Minibinder design against an Actinomycetes diguanylate cyclase

This site asked a binder to cover exposed aromatic and aliphatic side chains while accommodating the acidic and polar groups among them, which are costly to take out of water. The target was a diguanylate cyclase from an Actinomycetes bacterium, possibly a single domain of it. All structures and effects here came from comparing computed predictions, and none was measured.

Target sequence: MHSHDGIQDSFTRLSAPSALYEHLRRELSRCERDGSALWLIRFVLKAHSPYEFEVLSFAQTLHEICRVEDLCARTGELEFILVLRSDEKGAHIALRRIWEKWQIDPEYSALECSSISSNTGEGALELLNRLELEPTLTSL

Starting binder, 63 residues: SKRKKMVEKMVEKIRKLYEEGNKEKLKELLEEVREKLEKADEKSKRMYELFYEIILFKLNLLN

Co-folded model of the target and the binder:
Amino acid sequence: MHSHDGIQDSFTRLSAPSALYEHLRRELSRCERDGSALWLIRFVLKAHSPYEFEVLSFAQTLHEICRVEDLCARTGELEFILVLRSDEKGAHIALRRIWEKWQIDPEYSALECSSISSNTGEGALELLNRLELEPTLTSL
Amino acid sequence: SKRKKMVEKMVEKIRKLYEEGNKEKLKELLEEVREKLEKADEKSKRMYELFYEIILFKLNLLN
Repeated sequence: MHSHDGIQDSFTRLSAPSALYEHLRRELSRCERDGSALWLIRFVLKAHSPYEFEVLSFAQTLHEICRVEDLCARTGELEFILVLRSDEKGAHIALRRIWEKWQIDPEYSALECSSISSNTGEGALELLNRLELEPTLTSL
Repeated sequence: SKRKKMVEKMVEKIRKLYEEGNKEKLKELLEEVREKLEKADEKSKRMYELFYEIILFKLNLLN
């Protein structure tokens, strides 16, 4: 079980779910004003308990690859969401970099991912729900 | 694999000591890991860093 203070996950120091929600609200408002979109990537780590080692290792991978303007969140014990200020090409590059870095070590558990972009007028909760429903992929 | 089993054993050891509330043994383990980290080659350095962080996190929860 992970814990957080509403801002950060205390174990990984990634953003907590409420911080993700507030970030999305602000970013979607900006997107409406300038006509841009956000890209979200959801990662599911297929680890088994005890998974603390792999969770920290994956969080470190996210910290190393994410830019300062991006937000990386831990939304569940083994679930992570990345929010990117990027176009489709940039989002796919980021996804592939994270994926390939994780795959270098054959000892790590499998990683599943999905990605979507925001729609015009879409609220943060609607966007997160759509991401949750997007089928995850086991390979790129 | 041998490395994965070794990692699992260490994390389970940390979890057990934490569940027992054994701060003294956790502190001993933290120091042991710190010493191994200082002597670690490039291959094992990240592993010991992560063990250190896990132990430190568990100790902080007990405070």

The binder faced the site with helices 1 and 3. Each step made one or more swaps in the best design so far.

The first step, K58E, reversed the charge of a helix 3 lysine that grazed the target's Glu52. With this swap, predicted engagement was severely impaired. No reliable binding arrangement emerged, plausibly because the two neighbouring carboxylates repelled each other.

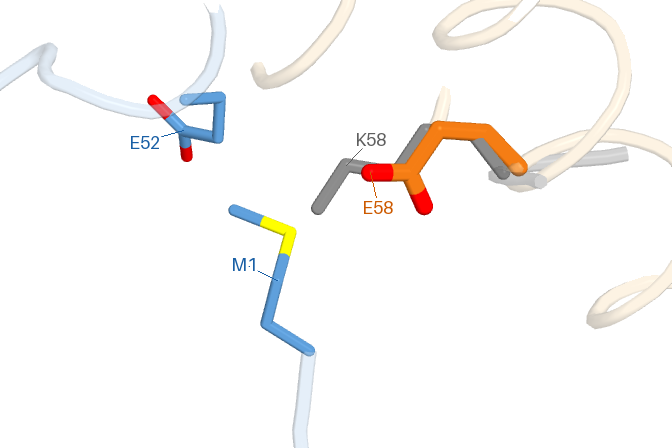
K58E beside target Met1 and Glu52, with the old side chain gray, the new one orange and target residues blue. These views use one predicted model apiece and draw its polar contacts as dashes; the text counts only contacts that most of the models share.

S1K+R3V+F57L replaced Ser1, hydrogen-bonded to target Glu107; Arg3, salt-bridged to target Asp105; and Phe57, resting on target Ser10 and Phe11. Basically, the trio pushed modelled binding far downward. The binder could not be placed with confidence. Losing the ion pair or the aromatic ring could have mattered, but neither was isolated.

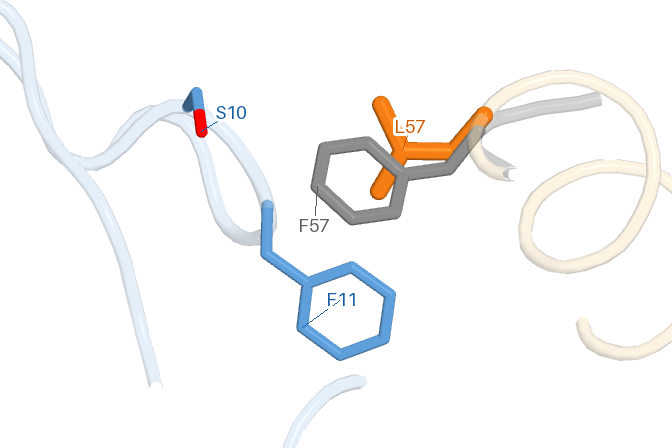
F57L near target Ser10 and Phe11, with the variant laid onto the earlier design's pose.

V11A trimmed a helix 1 valine lying against the target's Pro50 and Glu52. Where it was made, predicted affinity dropped steeply. The complex became uncertain, suggesting that alanine was too small to fill the space over the proline.

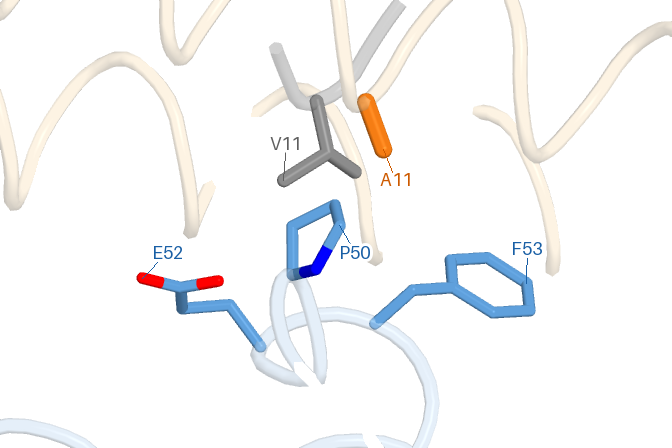
V11A with target Pro50, Glu52 and Phe53.

E8D shortened a helix 1 glutamate that only brushed target Pro50. Once the binder took it on, expected engagement was greatly enhanced, and the swap was carried forward. Asp8 packed against the proline. With the charge unchanged, a closer fit from the shorter side chain was the likely reason.

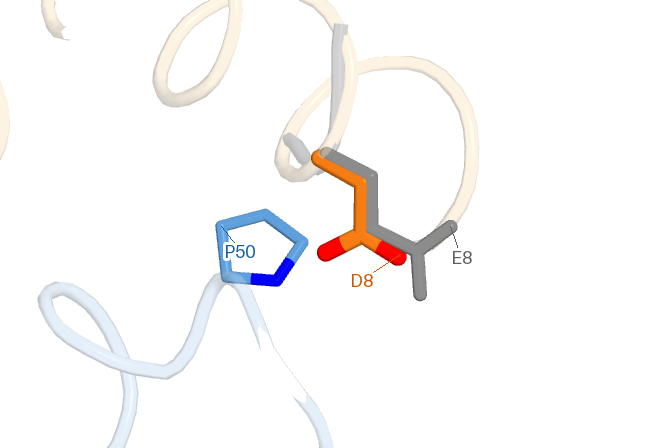
E8D beside target Pro50.

K4G+E12D altered helix 1 at Lys4, then salt-bridged to target Glu54, and Glu12, which lay on target Pro50. The pair sent computed binding sharply downward. Asp12 still met the proline, while Gly4 merely skimmed target Glu107. The lost bridge and glycine's tendency to loosen helices were both plausible causes.

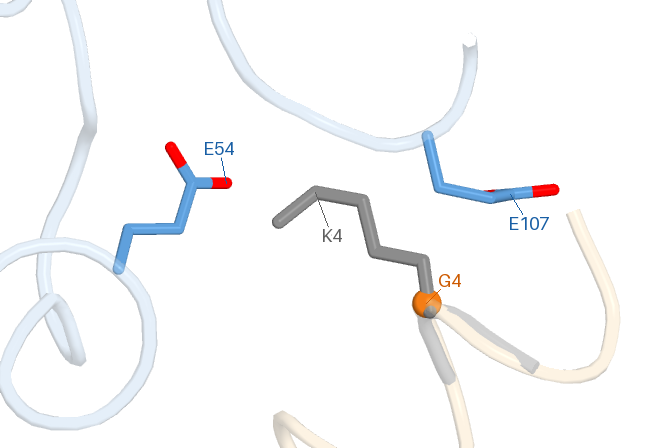
K4G with target Glu54 and Glu107.

F51H changed a helix 3 ring that leaned on the target's Phe53. With histidine there, predicted affinity fell a long way. No dependable pose remained, probably because the smaller, more polar ring made a poor partner for a nonpolar surface.

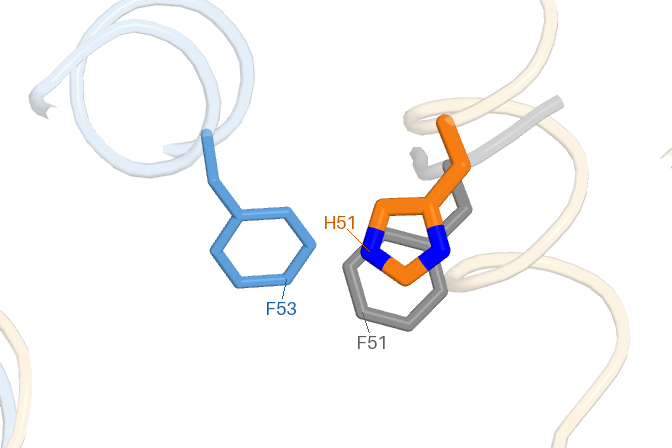
F51H beside target Phe53.

D8Y+L50S+F57Y changed Asp8, on target Pro50; Leu50, spanning target Phe53, Leu56 and Ser57; and Phe57, on target Ser10 and Phe11. With these swaps, modelled engagement was badly impaired. Both tyrosines kept their predecessors' partners, but Ser50 reached only target Phe53. Binder Val11 also left target Glu52, and Arg15 left target Ser49 and Pro50. Reduced hydrophobic cover or extra bulk at position 8 may have unsettled the fit.

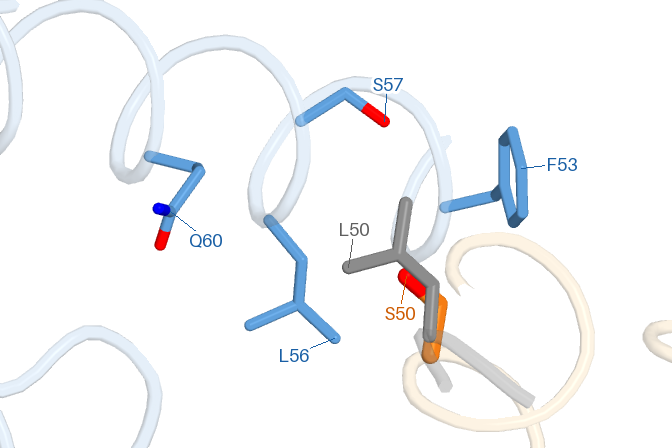
L50S with target Phe53, Leu56, Ser57 and Gln60.

R15K replaced a helix 1 arginine that hydrogen-bonded to the target's Ser49, lay on its Pro50 and salt-bridged to its Glu52. The swap drove predicted binding far downward. The binder had no well-defined placement, which suggested that charge alone could not substitute for arginine's flat guanidinium group and its several hydrogen-bond donors.

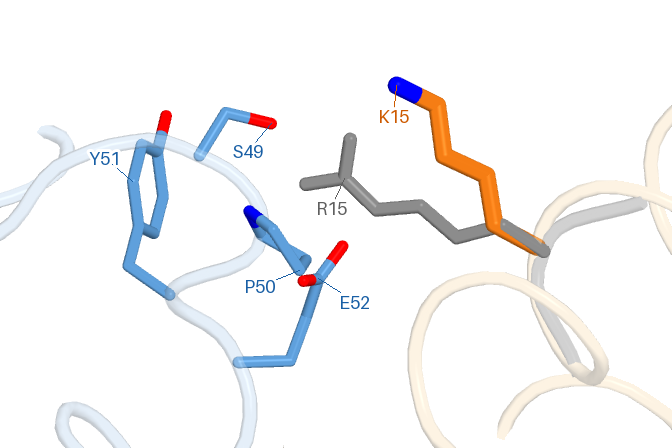
R15K with target Ser49, Pro50, Tyr51 and Glu52.

S1A+L50V changed Ser1, bonded to target Glu107, and Leu50, on target Phe53, Leu56 and Ser57. Where both were made, expected affinity sank markedly. Val50 kept those partners, and Ala1 and Lys4 made backbone hydrogen bonds to target Glu107. However, binder Asp8 and Val11 lost their packing, and Arg46 approached the like-charged target Lys101. The shorter, branched valine may have changed how the helices sat, though it was not tried alone.

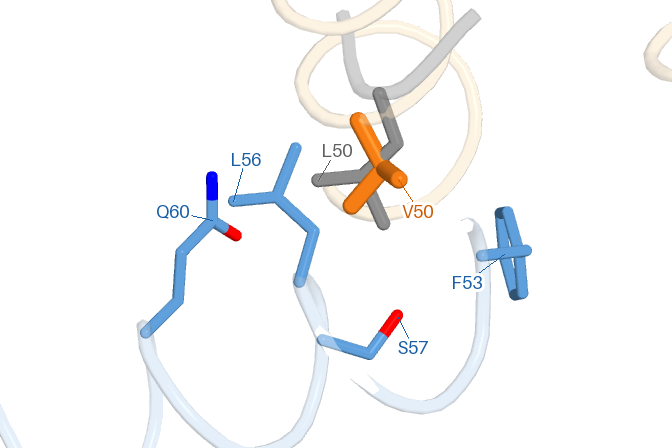
L50V with target Phe53, Leu56, Ser57 and Gln60.

E12N+R46N replaced Glu12, on target Pro50, and helix 3's Arg46, hydrogen-bonded to target Ser57 and Gln60. When the binder took on both, predicted engagement was enhanced, and they joined E8D in the best design so far. Asn12 stayed on the proline, and Asn46 kept only the bond to target Gln60. Compact neutral amides may have suited these spots, but the contacts did not explain the gain.

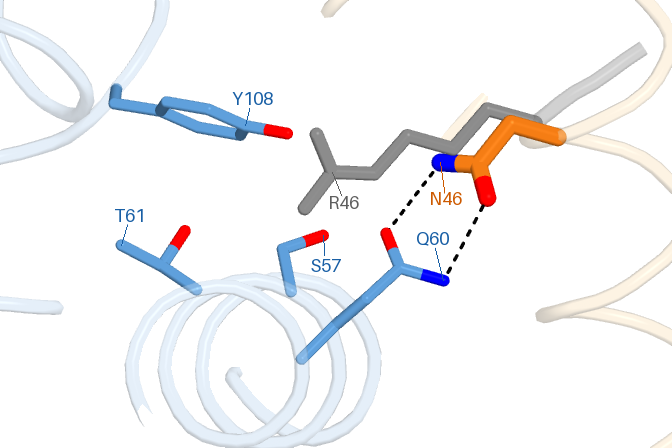
R46N with target Ser57, Gln60, Thr61 and Tyr108.

E53I replaced the binder's Glu53, on helix 3 and by then in only glancing contact with target Leu56. In short, it pushed computed binding steeply downward. No trustworthy pose was found. So faint a contact did not account for this, though the glutamate might have supported the binder's own helix.

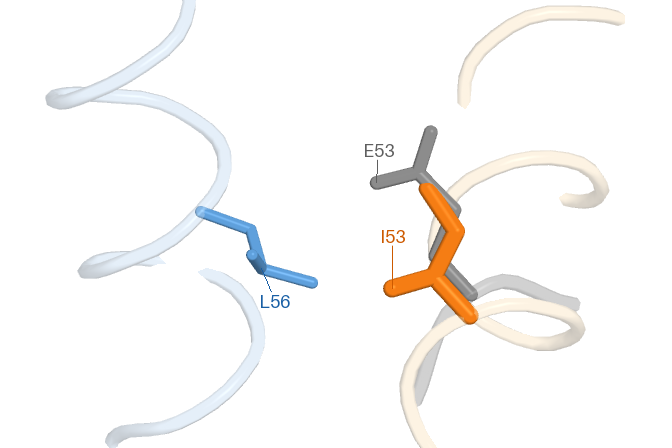
E53I beside target Leu56.

R3E+E53S changed that same glutamate near target Leu56 and reversed the charge of Arg3, the salt-bridge partner of target Asp105. With this pair, modelled affinity plunged. The binder's position was unresolved, and either repulsion from the aspartate or loss of binder Glu53 could have contributed.

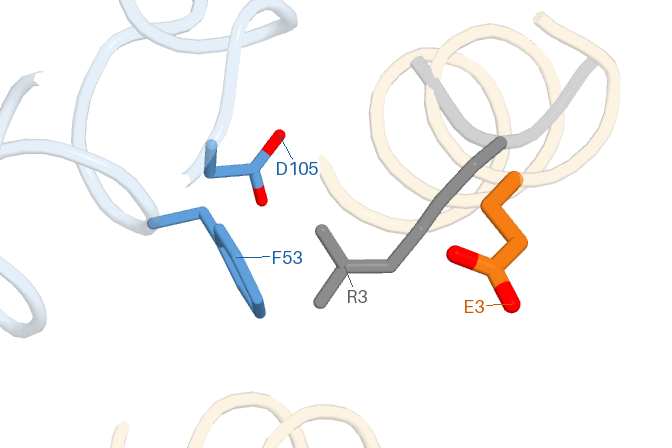
R3E near target Phe53 and Asp105, with the variant laid onto the earlier design's pose.

K36E reversed a charge on helix 2 that had no lasting contact with the target. With it, predicted engagement was roughly preserved, and the swap was not kept. Glu36 also stayed clear of the target, presumably too distant for its charge to matter.

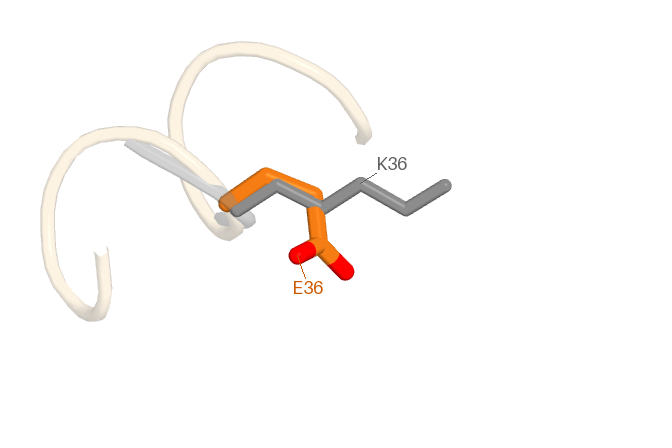
K36E, with no target residue close enough to be drawn.

M6F+L37H+F57Y changed Met6 on helix 1 and Leu37 on helix 2, both off the interface, along with Phe57, on target Ser10 and Phe11. Together they pushed modelled binding upward, and all were kept. Tyr57 held the same partners, while Phe6 and His37 made no persistent target contact. A hydroxyl may have suited this partly polar loop, or the other swaps may have adjusted the binder's fold.

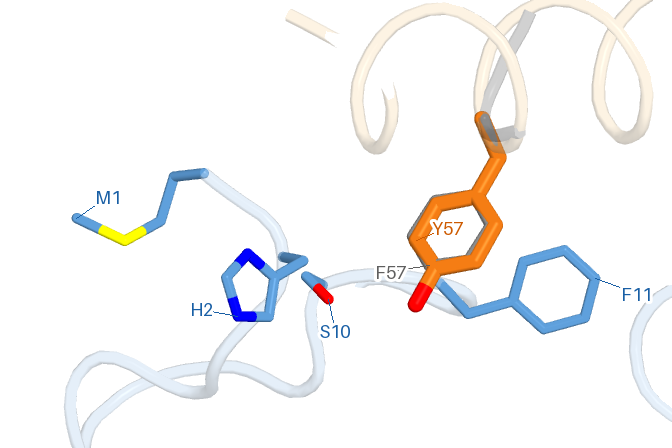
F57Y with target Met1, His2, Ser10 and Phe11.

R15E put an acid in place of the arginine that engaged target Ser49, Pro50 and Glu52. Where it was made, predicted affinity fell heavily. Glu15 lost those interactions and sat near target Glu52, so repulsion probably replaced the salt bridge.

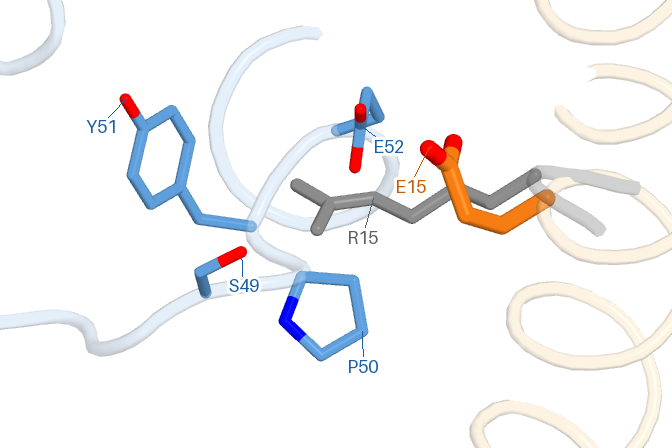
R15E with target Ser49, Pro50, Tyr51 and Glu52.

R3L+L50F changed Arg3, now just brushing target Asp105 and Glu107, and Leu50, on target Phe53, Leu56 and Ser57. With both, expected engagement was greatly impaired. The binder shifted, taking Phe50 to target Asp9 and Arg74. Leu3 found no steady partner, and Lys4 lost its backbone bond to target Glu107. The ring may have been too bulky for leucine's place.

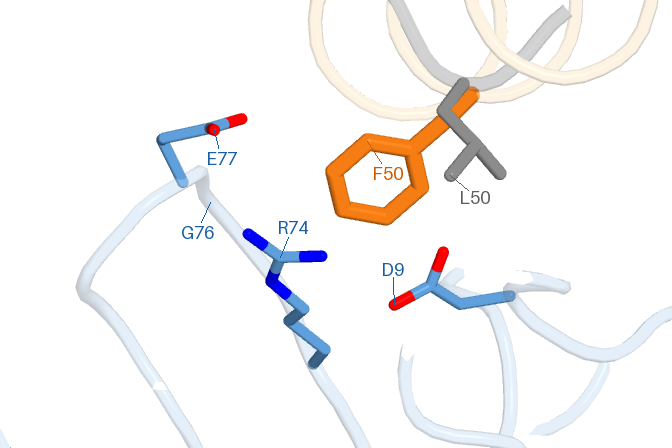
L50F with target Asp9, Arg74, Gly76 and Glu77, with the old binder laid onto the new pose.

K4I+Y57F replaced Lys4, which bridged to target Glu54 and made a backbone bond to target Glu107, and Tyr57, on target Ser10 and Phe11. Basically, the pair moved computed binding downward. Ile4 only packed on target Glu107, while Phe57 retained the ring's contacts. Losing lysine's polar bonds was a likely cost, though the missing hydroxyl could also have counted.

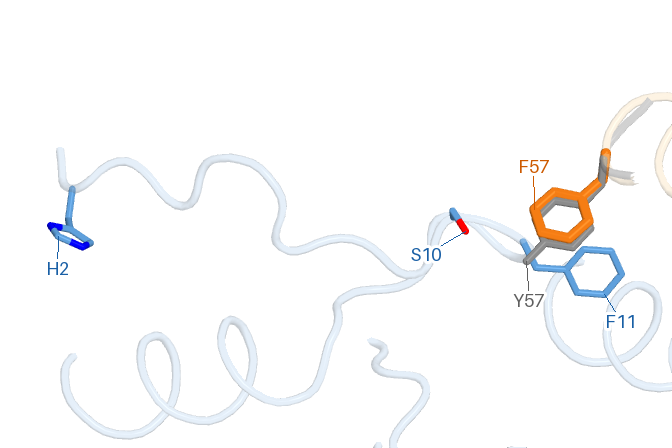
Y57F with target His2, Ser10 and Phe11.

R15N+E53L+L61F changed Arg15, on target Ser49, Pro50 and Glu52; Glu53, grazing target Leu56; and Leu61, off the interface on helix 3. Where these were made, predicted affinity declined. Asn15 offered just a hydrogen bond to target Glu52, and Leu53 and Phe61 gained no contacts. The neutral amide probably replaced only part of arginine's role.

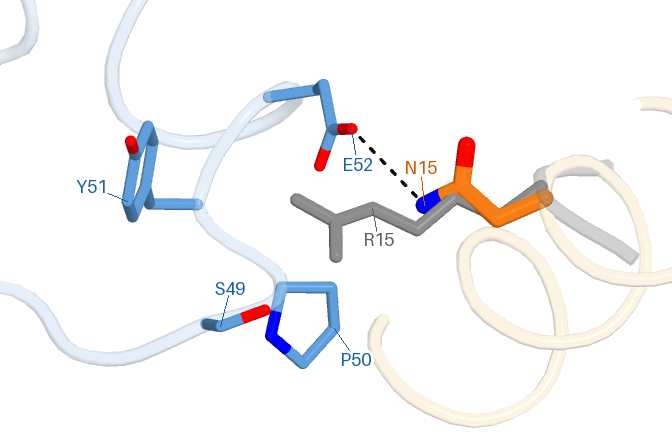
R15N with target Ser49, Pro50, Tyr51 and Glu52.

R3E+R15W+E53T again took Arg15 from target Ser49, Pro50 and Glu52, and changed Arg3, near target Asp105 and Glu107, and Glu53, near target Leu56. With this set, modelled engagement was severely impaired. Trp15 met only target Pro50, Thr53 packed on target Leu56, and Glu3 had no stable partner. Lys4 traded its bond to target Glu107 for packing, Asp8 left target Pro50, and Val11 left target Glu52. The added packing apparently could not repay the lost interactions.

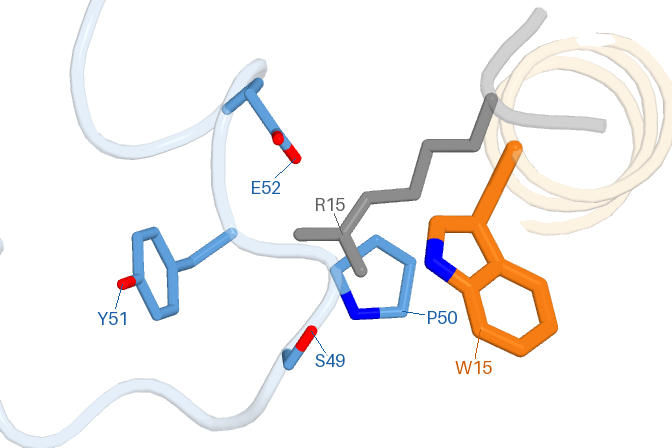
R15W with target Ser49, Pro50, Tyr51 and Glu52.

The best design overall carried M6F+E8D+E12N+L37H+R46N+F57Y. It was predicted to bind far better than the start, with a confidently modelled interface.

Final sequence: SKRKKFVDKMVNKIRKLYEEGNKEKLKELLEEVREKHEKADEKSKNMYELFYEIILYKLNLLN

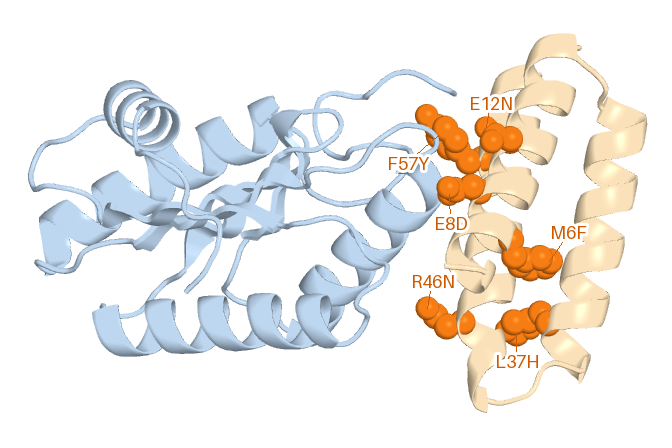
The whole final complex, with the target pale blue, the binder pale orange and side chains that differ from the start as orange spheres.

On binder helix 1, the predictions favored Asp8, Val11 and Asn12 around the target's Pro50, with Asp8 the only gain traced to a single swap. They also favored positive partners for the target's acids: Arg15 and Lys58 for its Glu52, and Lys4 for its Glu54. Nonpolar Val7, Met47, Leu50, Phe51 and Ile54 covered target Phe53, although positions 7, 47 and 54 were never varied. Tyr57 supplied a ring for target Ser10 and Phe11, and Asn46 an amide for target Gln60.

The predictions disfavored acids at binder positions 15 and 58, lysine at 15, alanine at 11, histidine at 51 and isoleucine at 53. Every variant that replaced Leu50 or Lys4 also fared worse, though always alongside other swaps, so a medium-sized aliphatic side chain at 50 and a positive charge at 4 remained the better-supported choices.